# Side-chain changes in a nanobody against a TusA family sulfurtransferase

The target is a sulfurtransferase TusA family protein from Sulfolobaceae.

Target sequence: MSSEPLKTREPDDTLDVIGESCPVPEMMAGKKLRKMKAGQVLEVLTDHQPAVDVTLPSLCKNLGYPYAVFKDGDVYKFRILKVG

Starting nanobody, numbered sequentially: QVQLVESGGGLVQAGGSLRLSCAASGSTSDIKVMGWYRQAPGKQRELVAAIYAGGFTDYADSVKGRFTISRGNAKNTVYLQMNSLSVEDTAVYYCAAGKSVNVELYYRPGGWNYWGQGTQVTVSS

Modelled complex:
């Protein structure tokens, strides 16, 4: 099955917060998303497990933005689709 | 609390077109994604197409360029336009709806919250 749109689409912007802990990943992601246009994809690079498991998902749920996450070695690629 | 009703299935000749409709009713405000699955005899149910909040769409490789998922004006109805049909498209087509923004849940049938009863599509050669 090849129905992984956020995995295959090039991100429109990338936020590198590897090495950062809460609240930096979600605070910076929110800031980037406010400046982006609907339909654009933000990729957040993080190695902080609570950001991946809790705070980035919570941000996306509150905003209503679809998301997916991939792991590449010790780094997570958290991709967020801005809608509306 | 959400009901999904498919319509538009039927018999069609190879090379033809068919348009499926799915209407959602009930507590629809929490729906974040709607999509279509299909199941051919003896095969596993597979994702055909999905449409997310904001109109972002995804398709199975086998239907890209031939099928189009779209949302109706009221956003509680989705359509599947199926063009250039072949016998391999014969299946029961199911409408599905999900409540999560986590798109990874929707790679598997178990990640969807609501399902329709299905509509048969039969493509004759």
């Amino acid at each position: 099955m090849s129905s992984e749109p956020l995995k295959t689409r090039e991100p429109d912007d990338t936020l590198d917060v590897i090495g950062e802990s809460c609240p930096v990943p979600e605070m910076m992601a929110g800031k980037k998303l406010r400046k982006m246009k609907a339909g654009q994809v933000l990729e957040v690079l993080t190695d902080h497990q609570p950001a991946v498991d809790v705070t980035l998902p919570s941000l996306c749920k509150n905003l209503g933005y679809p998301y997916a996450v991939f792991k590449d070695g010790d780094v997570y690629k958290f991709r967020i689709l801005k809608v509306g | 609390q959400v009901q999904l009703v498919e319509s538009g299935g039927g018999l069609v000749q190879a090379g033809g077109s068919l348009r499926l409709s799915c209407a959602a009713s009930g507590s629809t405000s929490d729906i974040k994604v709607m999509g279509w699955y299909r199941q051919a005899p003896g095969k596993q149910r597979e994702l055909v197409a999905a449409i997310y909040a904001g109109g972002f769409t995804d398709y199975a490789d086998s239907v890209k360029g031939r099928f189009t998922i779209s949302r109706g004006n009221a956003k509680n109805t989705v359509y599947l336009q199926m063009n250039s049909l072949s016998v391999e498209d014969t299946a029961v087509y199911y409408c599905a709806a999900g409540k999560s923004v986590n798109v990874e849940l929707y790679y598997r049938p178990g990640g969807w919250n609501y399902w329709g009863q299905g509509t048969q599509v039969t493509v004759s050669s």

All structures and binding effects described here come from computer prediction, not from experiments.

## Round 1: E to W at position 104, Y to L at position 107

Both changes are in the binder's CDR3. E104 lies against target A68 and V69 and hydrogen bonds to the V69 backbone, while Y107 rests on target E4.

Predicted affinity is reduced, so the starting design stays. The variant has no reliable bound pose. Tryptophan may be too bulky here, but its effect cannot be separated from that of the leucine.

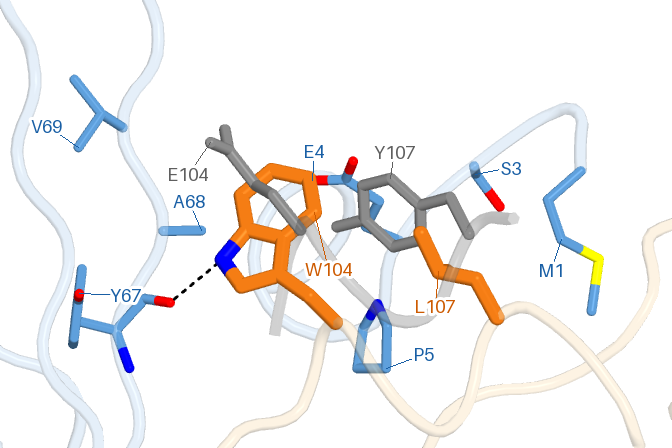
E to W at position 104 and Y to L at position 107, with old side chains gray, new ones orange and target residues, including E4, A68 and V69, blue. The close-ups each come from a single predicted structure, whose polar contacts are dashed; the text follows the consensus of the predictions, so the two can differ.

## Round 2: V to T at position 103, E to L at position 104, Y to L at position 107

The same two positions change along with binder V103, which touches target L6, P66 and A68 and pairs backbone to backbone with Y67.

With these in place, modelled binding stays about level, and the start is retained. T103 keeps the pairing and adds a hydrogen bond to the target Y67 backbone, but leaves L6 and A68. Both leucines preserve the old packing, though the bond to target V69 goes. Gains and losses may cancel.

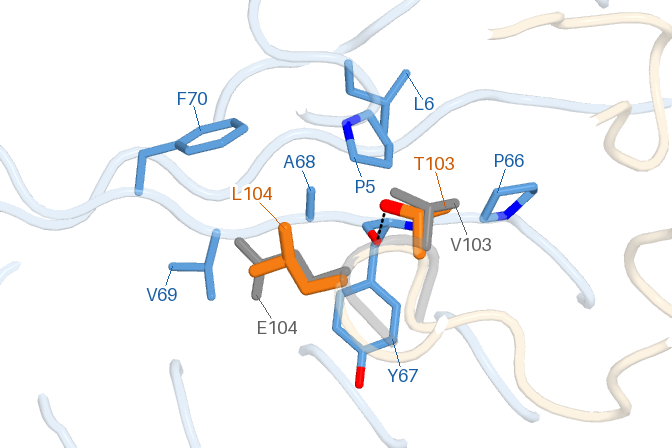
V to T at position 103 and E to L at position 104, along target P66 to F70.

## Round 3: D to V at position 58, N to E at position 102

In CDR2, D58 sits against target S3 and P5. In CDR3, N102 leans on target Y67.

The binder is now predicted to hold on more tightly, and both changes carry forward. E102 adds a hydrogen bond to target Y67, while V58 makes no lasting contact. The pose also shifts, bringing binder Y52 onto target P66, so either the new bond or the reseating could be responsible.

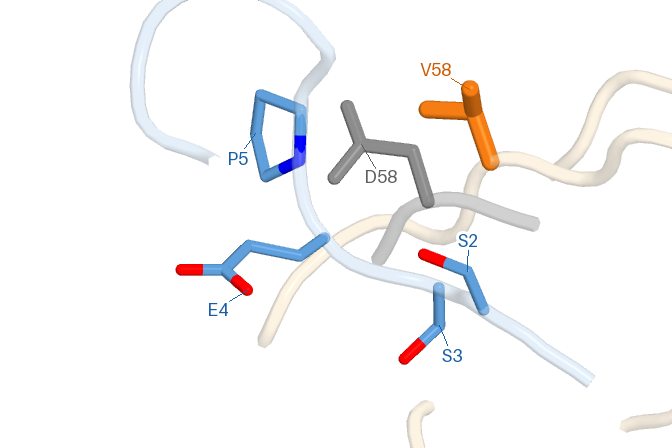
D to V at position 58, beside target S2 to P5.

## Round 4: K to T at position 99, V to L at position 101

Binder K99 has no stable partner. V101, also in CDR3, contacts target C60, G64, Y65 and Y67 and shares a backbone hydrogen bond with Y67.

This variant performs better in prediction than the best design so far and replaces it. L101 keeps the backbone bond and trades target C60 for P66, while T99 remains unengaged. A longer nonpolar side chain may suit this loop, though neither change is tested alone.

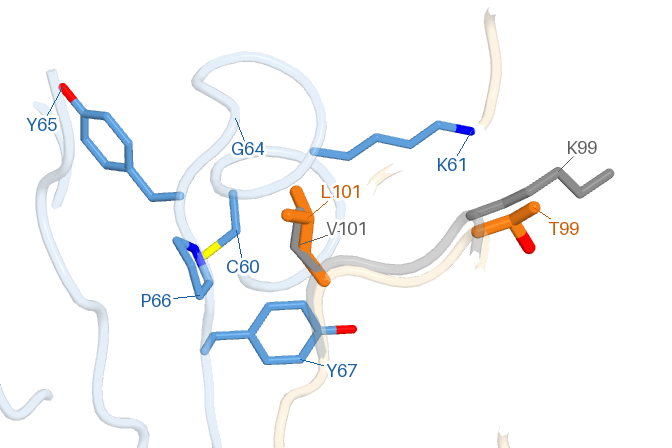
V to L at position 101 and K to T at position 99, near target C60, K61 and G64 to Y67.

## Round 5: A to I at position 53

A53, in the binder's CDR2, only grazes target G64 and V83.

Isoleucine is predicted to make a better binder and is kept. It brushes the same two residues just as lightly, so the contacts do not explain the gain.

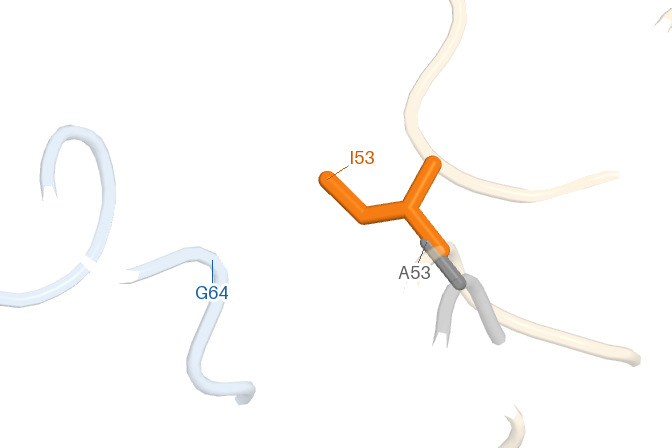
A to I at position 53, next to target G64.

## Round 6: F to Y at position 56, L to R at position 101, E to D at position 104

F56 in CDR2 covers target P66 and L81, and binder L101 spans target G64 to Y67. Binder E104 now forms a salt bridge with target K7 but sits near the like-charged E4.

Computed affinity declines sharply, with no dependable pose, and the changes are dropped. Putting a charged arginine where leucine packed is a plausible cause, although the other two may contribute.

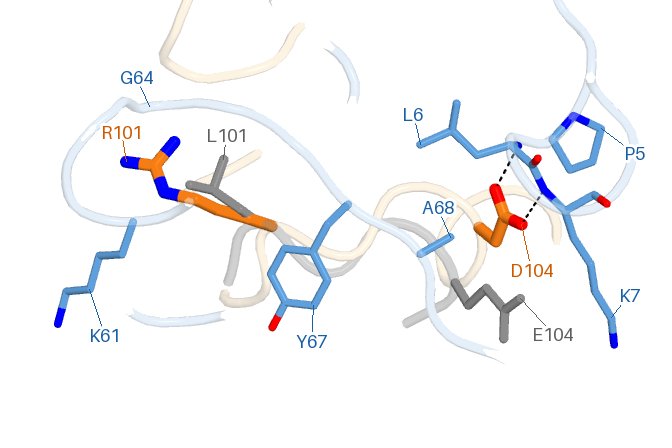
L to R at position 101 and E to D at position 104, with target K7, K61, G64 and Y67.

## Round 7: L to G at position 101, E to N at position 102

Binder L101 and E102 both rest on target Y67, with the leucine also covering G64 to P66.

Predicted affinity is greatly reduced, and the round 5 design stands. No convincing complex forms. Since asparagine was tolerated at 102 earlier, glycine is the likelier cause: it removes the side chain and makes the loop more flexible.

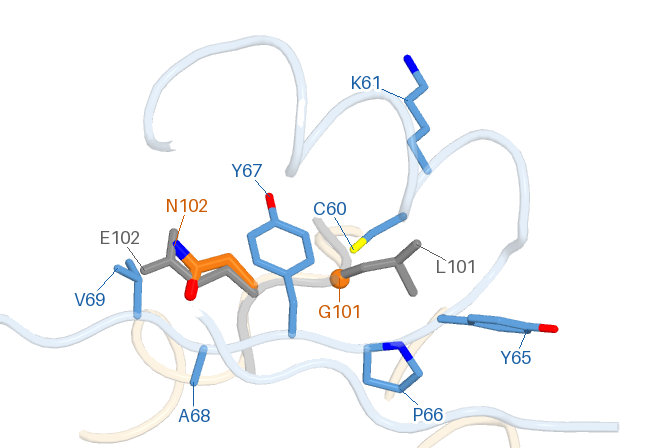
L to G at position 101 and E to N at position 102, facing target Y65 to V69.

## Round 8: Y to F at position 52, E to A at position 102

Y52 in CDR2 meets target P66, and binder E102 meets target Y67.

With both replaced, expected binding stays roughly level, so neither change is adopted. F52 and A102 keep those same contacts, suggesting that the hydroxyl at 52 and the charge at 102 matter little.

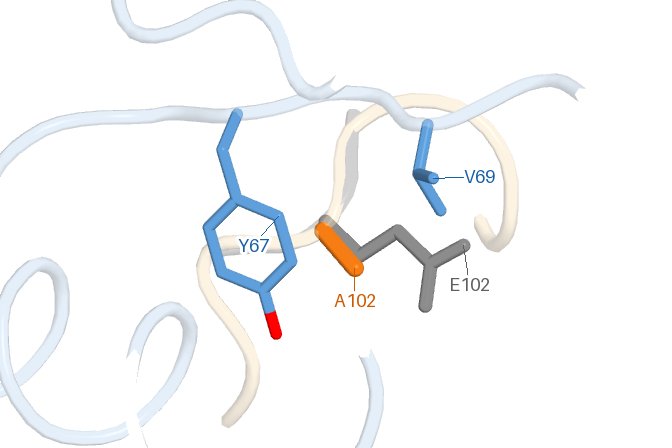
E to A at position 102, beside target Y67 and V69.

## Round 9: L to T at position 101, E to S at position 102, E to Q at position 104

Going in, binder L101 covers target G64 to Y67, binder E102 touches target Y67, and binder E104 lies near both target K7 and E4.

The modelled grip is tighter, making this the best design so far. T101 packs less widely but hydrogen bonds to the target Y65 backbone, and S102 stays on Y67. Q104 gives up the salt bridge, settles against target E4 and A68, and bonds to the V69 backbone. D30 in CDR1 also gains a salt bridge with target K61. The new polar contacts and reduced repulsion may all help.

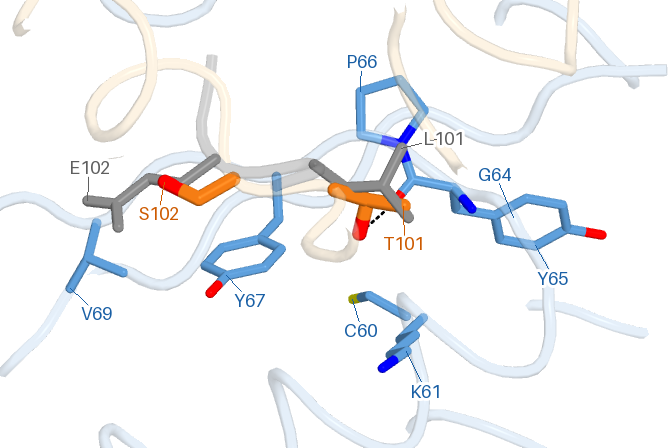
L to T at position 101 and E to S at position 102, against target G64 to Y67.

## Round 10: T to I at position 101

Binder T101 touches target G64 and Y65 and hydrogen bonds to the backbones of Y65 and Y67.

The isoleucine variant performs far worse in prediction and is discarded, with no trustworthy pose to inspect. Losing the hydroxyl cannot be the whole story, because valine and leucine lack it too. Perhaps a side chain branched next to the backbone fits here only when small.

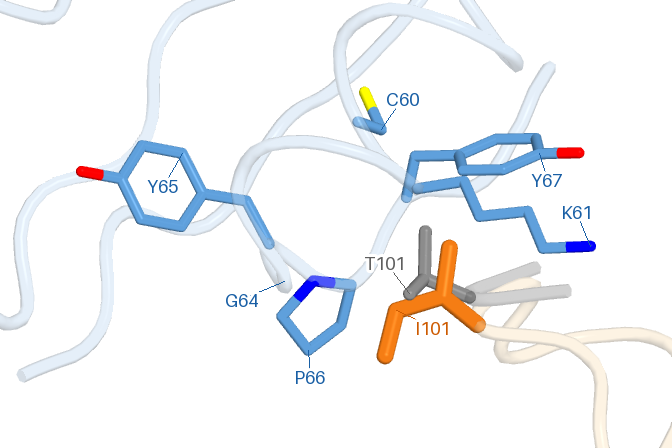
T to I at position 101, among target C60, K61 and G64 to Y67.

## Round 11: Y to L at position 52, T to F at position 101

Binder Y52 lies on target P66, while T101 sits against target G64 and Y65.

The pair is predicted to leave a much poorer binder, so the round 9 design stays. L52 still reaches target P66, and F101 spreads over target K61 and G64 to Y67. However, binder D30 and K32 lose target K61, and binder F56 loses P66. The rigid ring may displace neighbouring loops, though L52 could share the blame.

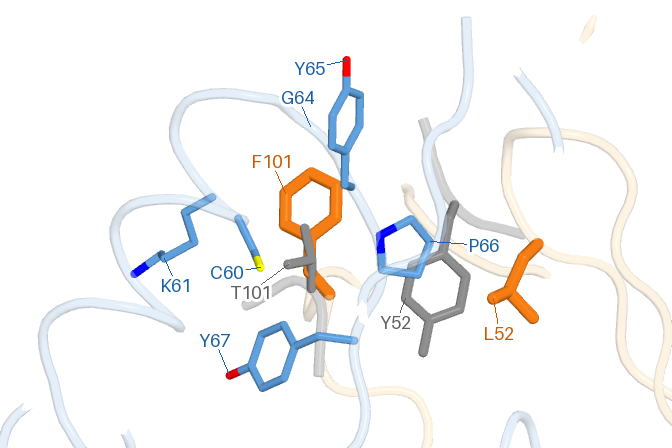
T to F at position 101 and Y to L at position 52, around target K61, Y65 and P66.

## Round 12: T to M at position 101, V to I at position 103

Binder T101 has its hydrogen bond to target Y65, and V103 now packs only against target P5. Both pair with the target Y67 backbone.

In silico, affinity improves, and both changes are kept. M101 gives up the Y65 bond but contacts target C60, K61 and G64 to Y67. I103 reaches target P5, L6, P66 and Y67, and both backbone bonds survive. Broader nonpolar packing probably explains the gain, with flexible methionine fitting while CDR1 keeps its hold.

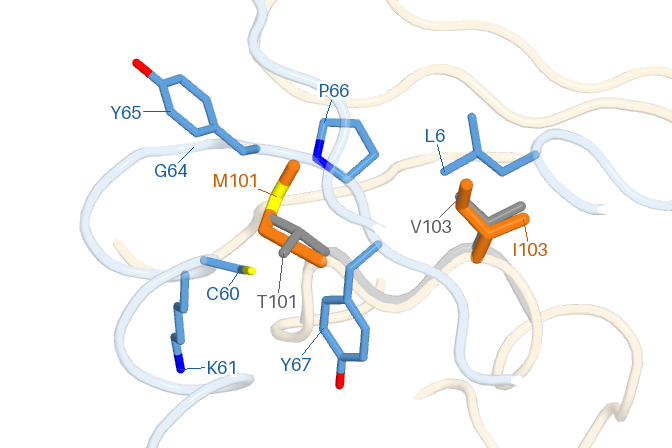
T to M at position 101 and V to I at position 103, with target L6, C60, K61 and G64 to Y67.

## Round 13: T to E at position 99, M to P at position 101, I to V at position 103

Binder T99 now makes a backbone hydrogen bond to target K61, and M101 and I103 flank target P66 and Y67.

Predicted affinity is greatly reduced, and the round 12 design stands. P101 and V103 both lose target P66, and they lose G64 and L6 respectively. E99 hardly reaches target K61 despite the opposite charge, and binder D30 and K32 let go of it. Thinner packing and the released lysine are likely contributors.

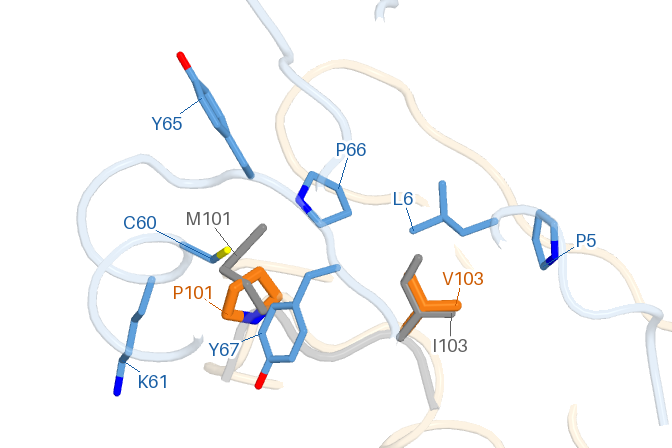
M to P at position 101 and I to V at position 103, near target L6, K61, P66 and Y67.

## Round 14: Y to F at position 59, I to L at position 103

Y59 in CDR2 only skims target M1, whereas binder I103 nestles among target P5, L6, P66 and Y67.

With these changes, computed binding falls, and neither is kept. Both new residues retain the old partners, but binder Y52 loses target P66 and binder M101 loses K61. Leucine's different branching may nudge the interface, though it is not tested alone.

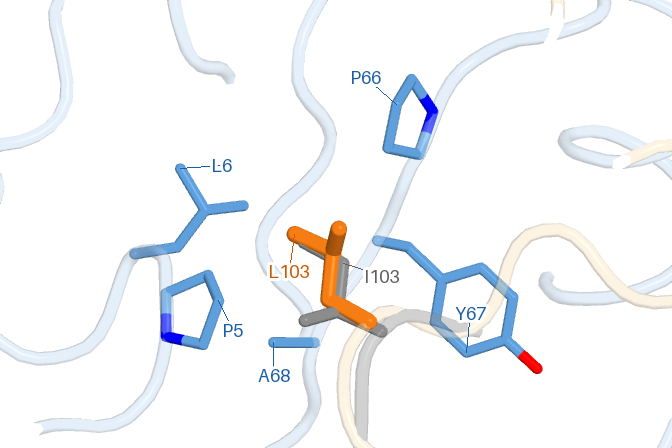
I to L at position 103, amid target P5, L6, P66 and Y67.

## Round 15: V to A at position 58, T to R at position 99, S to I at position 100

Binder V58 brushes target M1 and P5, and S100 brushes target Y67. Binder T99 has its backbone bond to target K61.

The variant is expected to hold on far more loosely and is set aside. All three new residues make only glancing contact, the bond to target K61 disappears, and binder M101 loses that lysine too. Repulsion between arginine and lysine is one possible cause, but glutamate at 99 also lost the bond, so loop shape may matter more than charge.

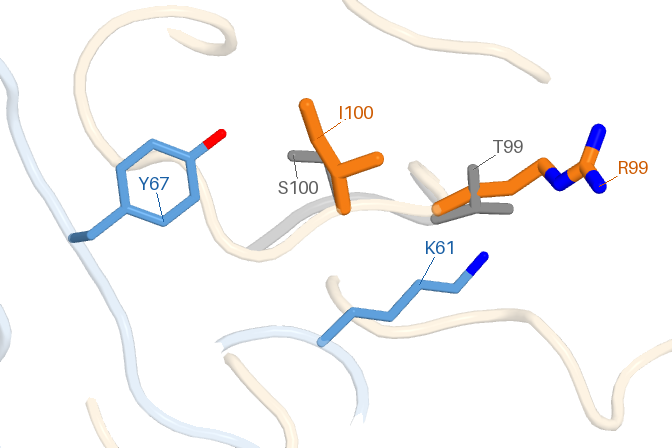
T to R at position 99 and S to I at position 100, by target K61 and Y67.

## Round 16: I to Y at position 103, Q to N at position 104

Binder I103 sits among target P5, L6, P66 and Y67. Binder Q104 touches target A68 and bonds to the V69 backbone.

This variant performs far worse in prediction, yields no credible pose and is dropped. Tyrosine may overfill the space, and asparagine may be too short to make the hydrogen bond.

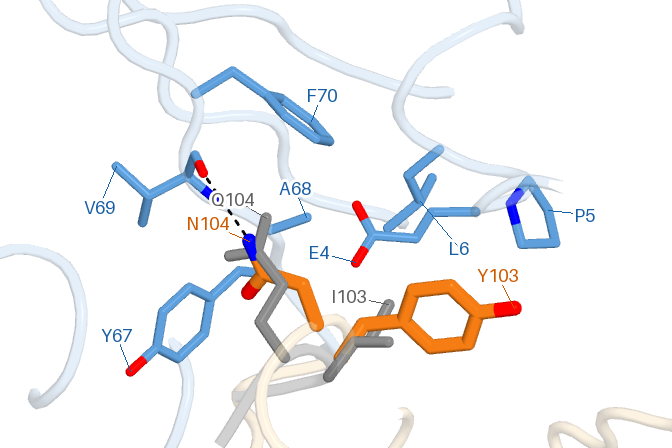
I to Y at position 103 and Q to N at position 104, with target E4 to L6 and Y67 to F70.

## Round 17: Q to E at position 104

Binder Q104, resting on target A68 and bonded to the V69 backbone, swaps its amide for a similarly sized carboxylate.

The result is predicted to be a poorer binder, so glutamine stays. E104 loses both contacts and places a negative charge near target E4. As the only change, it suggests that a neutral amide suits this spot better than an acid.

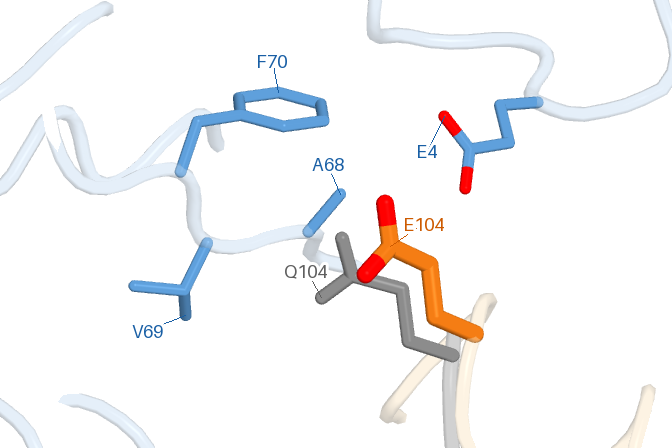
Q to E at position 104, beside target E4, A68, V69 and F70.

## What the predictions favor

The best design overall comes from round 12 and is predicted to bind far better than the start. It accumulates the changes from rounds 3, 4, 5, 9 and 12, ending with I53, V58, T99, M101, S102, I103 and Q104.

Final sequence: QVQLVESGGGLVQAGGSLRLSCAASGSTSDIKVMGWYRQAPGKQRELVAAIYIGGFTVYADSVKGRFTISRGNAKNTVYLQMNSLSVEDTAVYYCAAGTSMSIQLYYRPGGWNYWGQGTQVTVSS

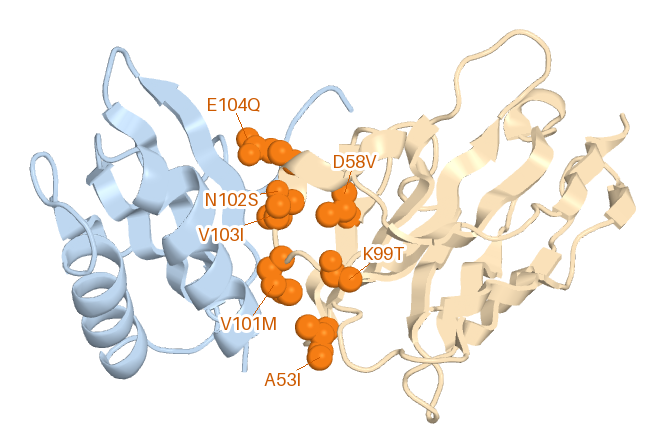
The final complex, with the target pale blue, the binder pale orange and side chains that differ from the start as orange spheres.

The predictions favor a CDR3 that pairs with the target Y67 backbone through positions 101 and 103. Flexible, nonpolar methionine at 101 together with isoleucine at 103 does best. Position 104 favors neutral glutamine, which reaches the target V69 backbone without repelling E4, while 102 appears permissive.

Around that core, the favored binder keeps aromatic rings at 52 and 56 on target P66 and holds target K61 through D30, K32 and T99. Isoleucine at 53 also helps, for reasons the contacts do not reveal.

The clearest things to avoid are isoleucine at 101 and glutamate at 104, each tested alone. Combined changes also argue against glycine, proline, arginine or phenylalanine at 101, large aromatics at 103 or 104, and anything that pulls the binder away from target K61.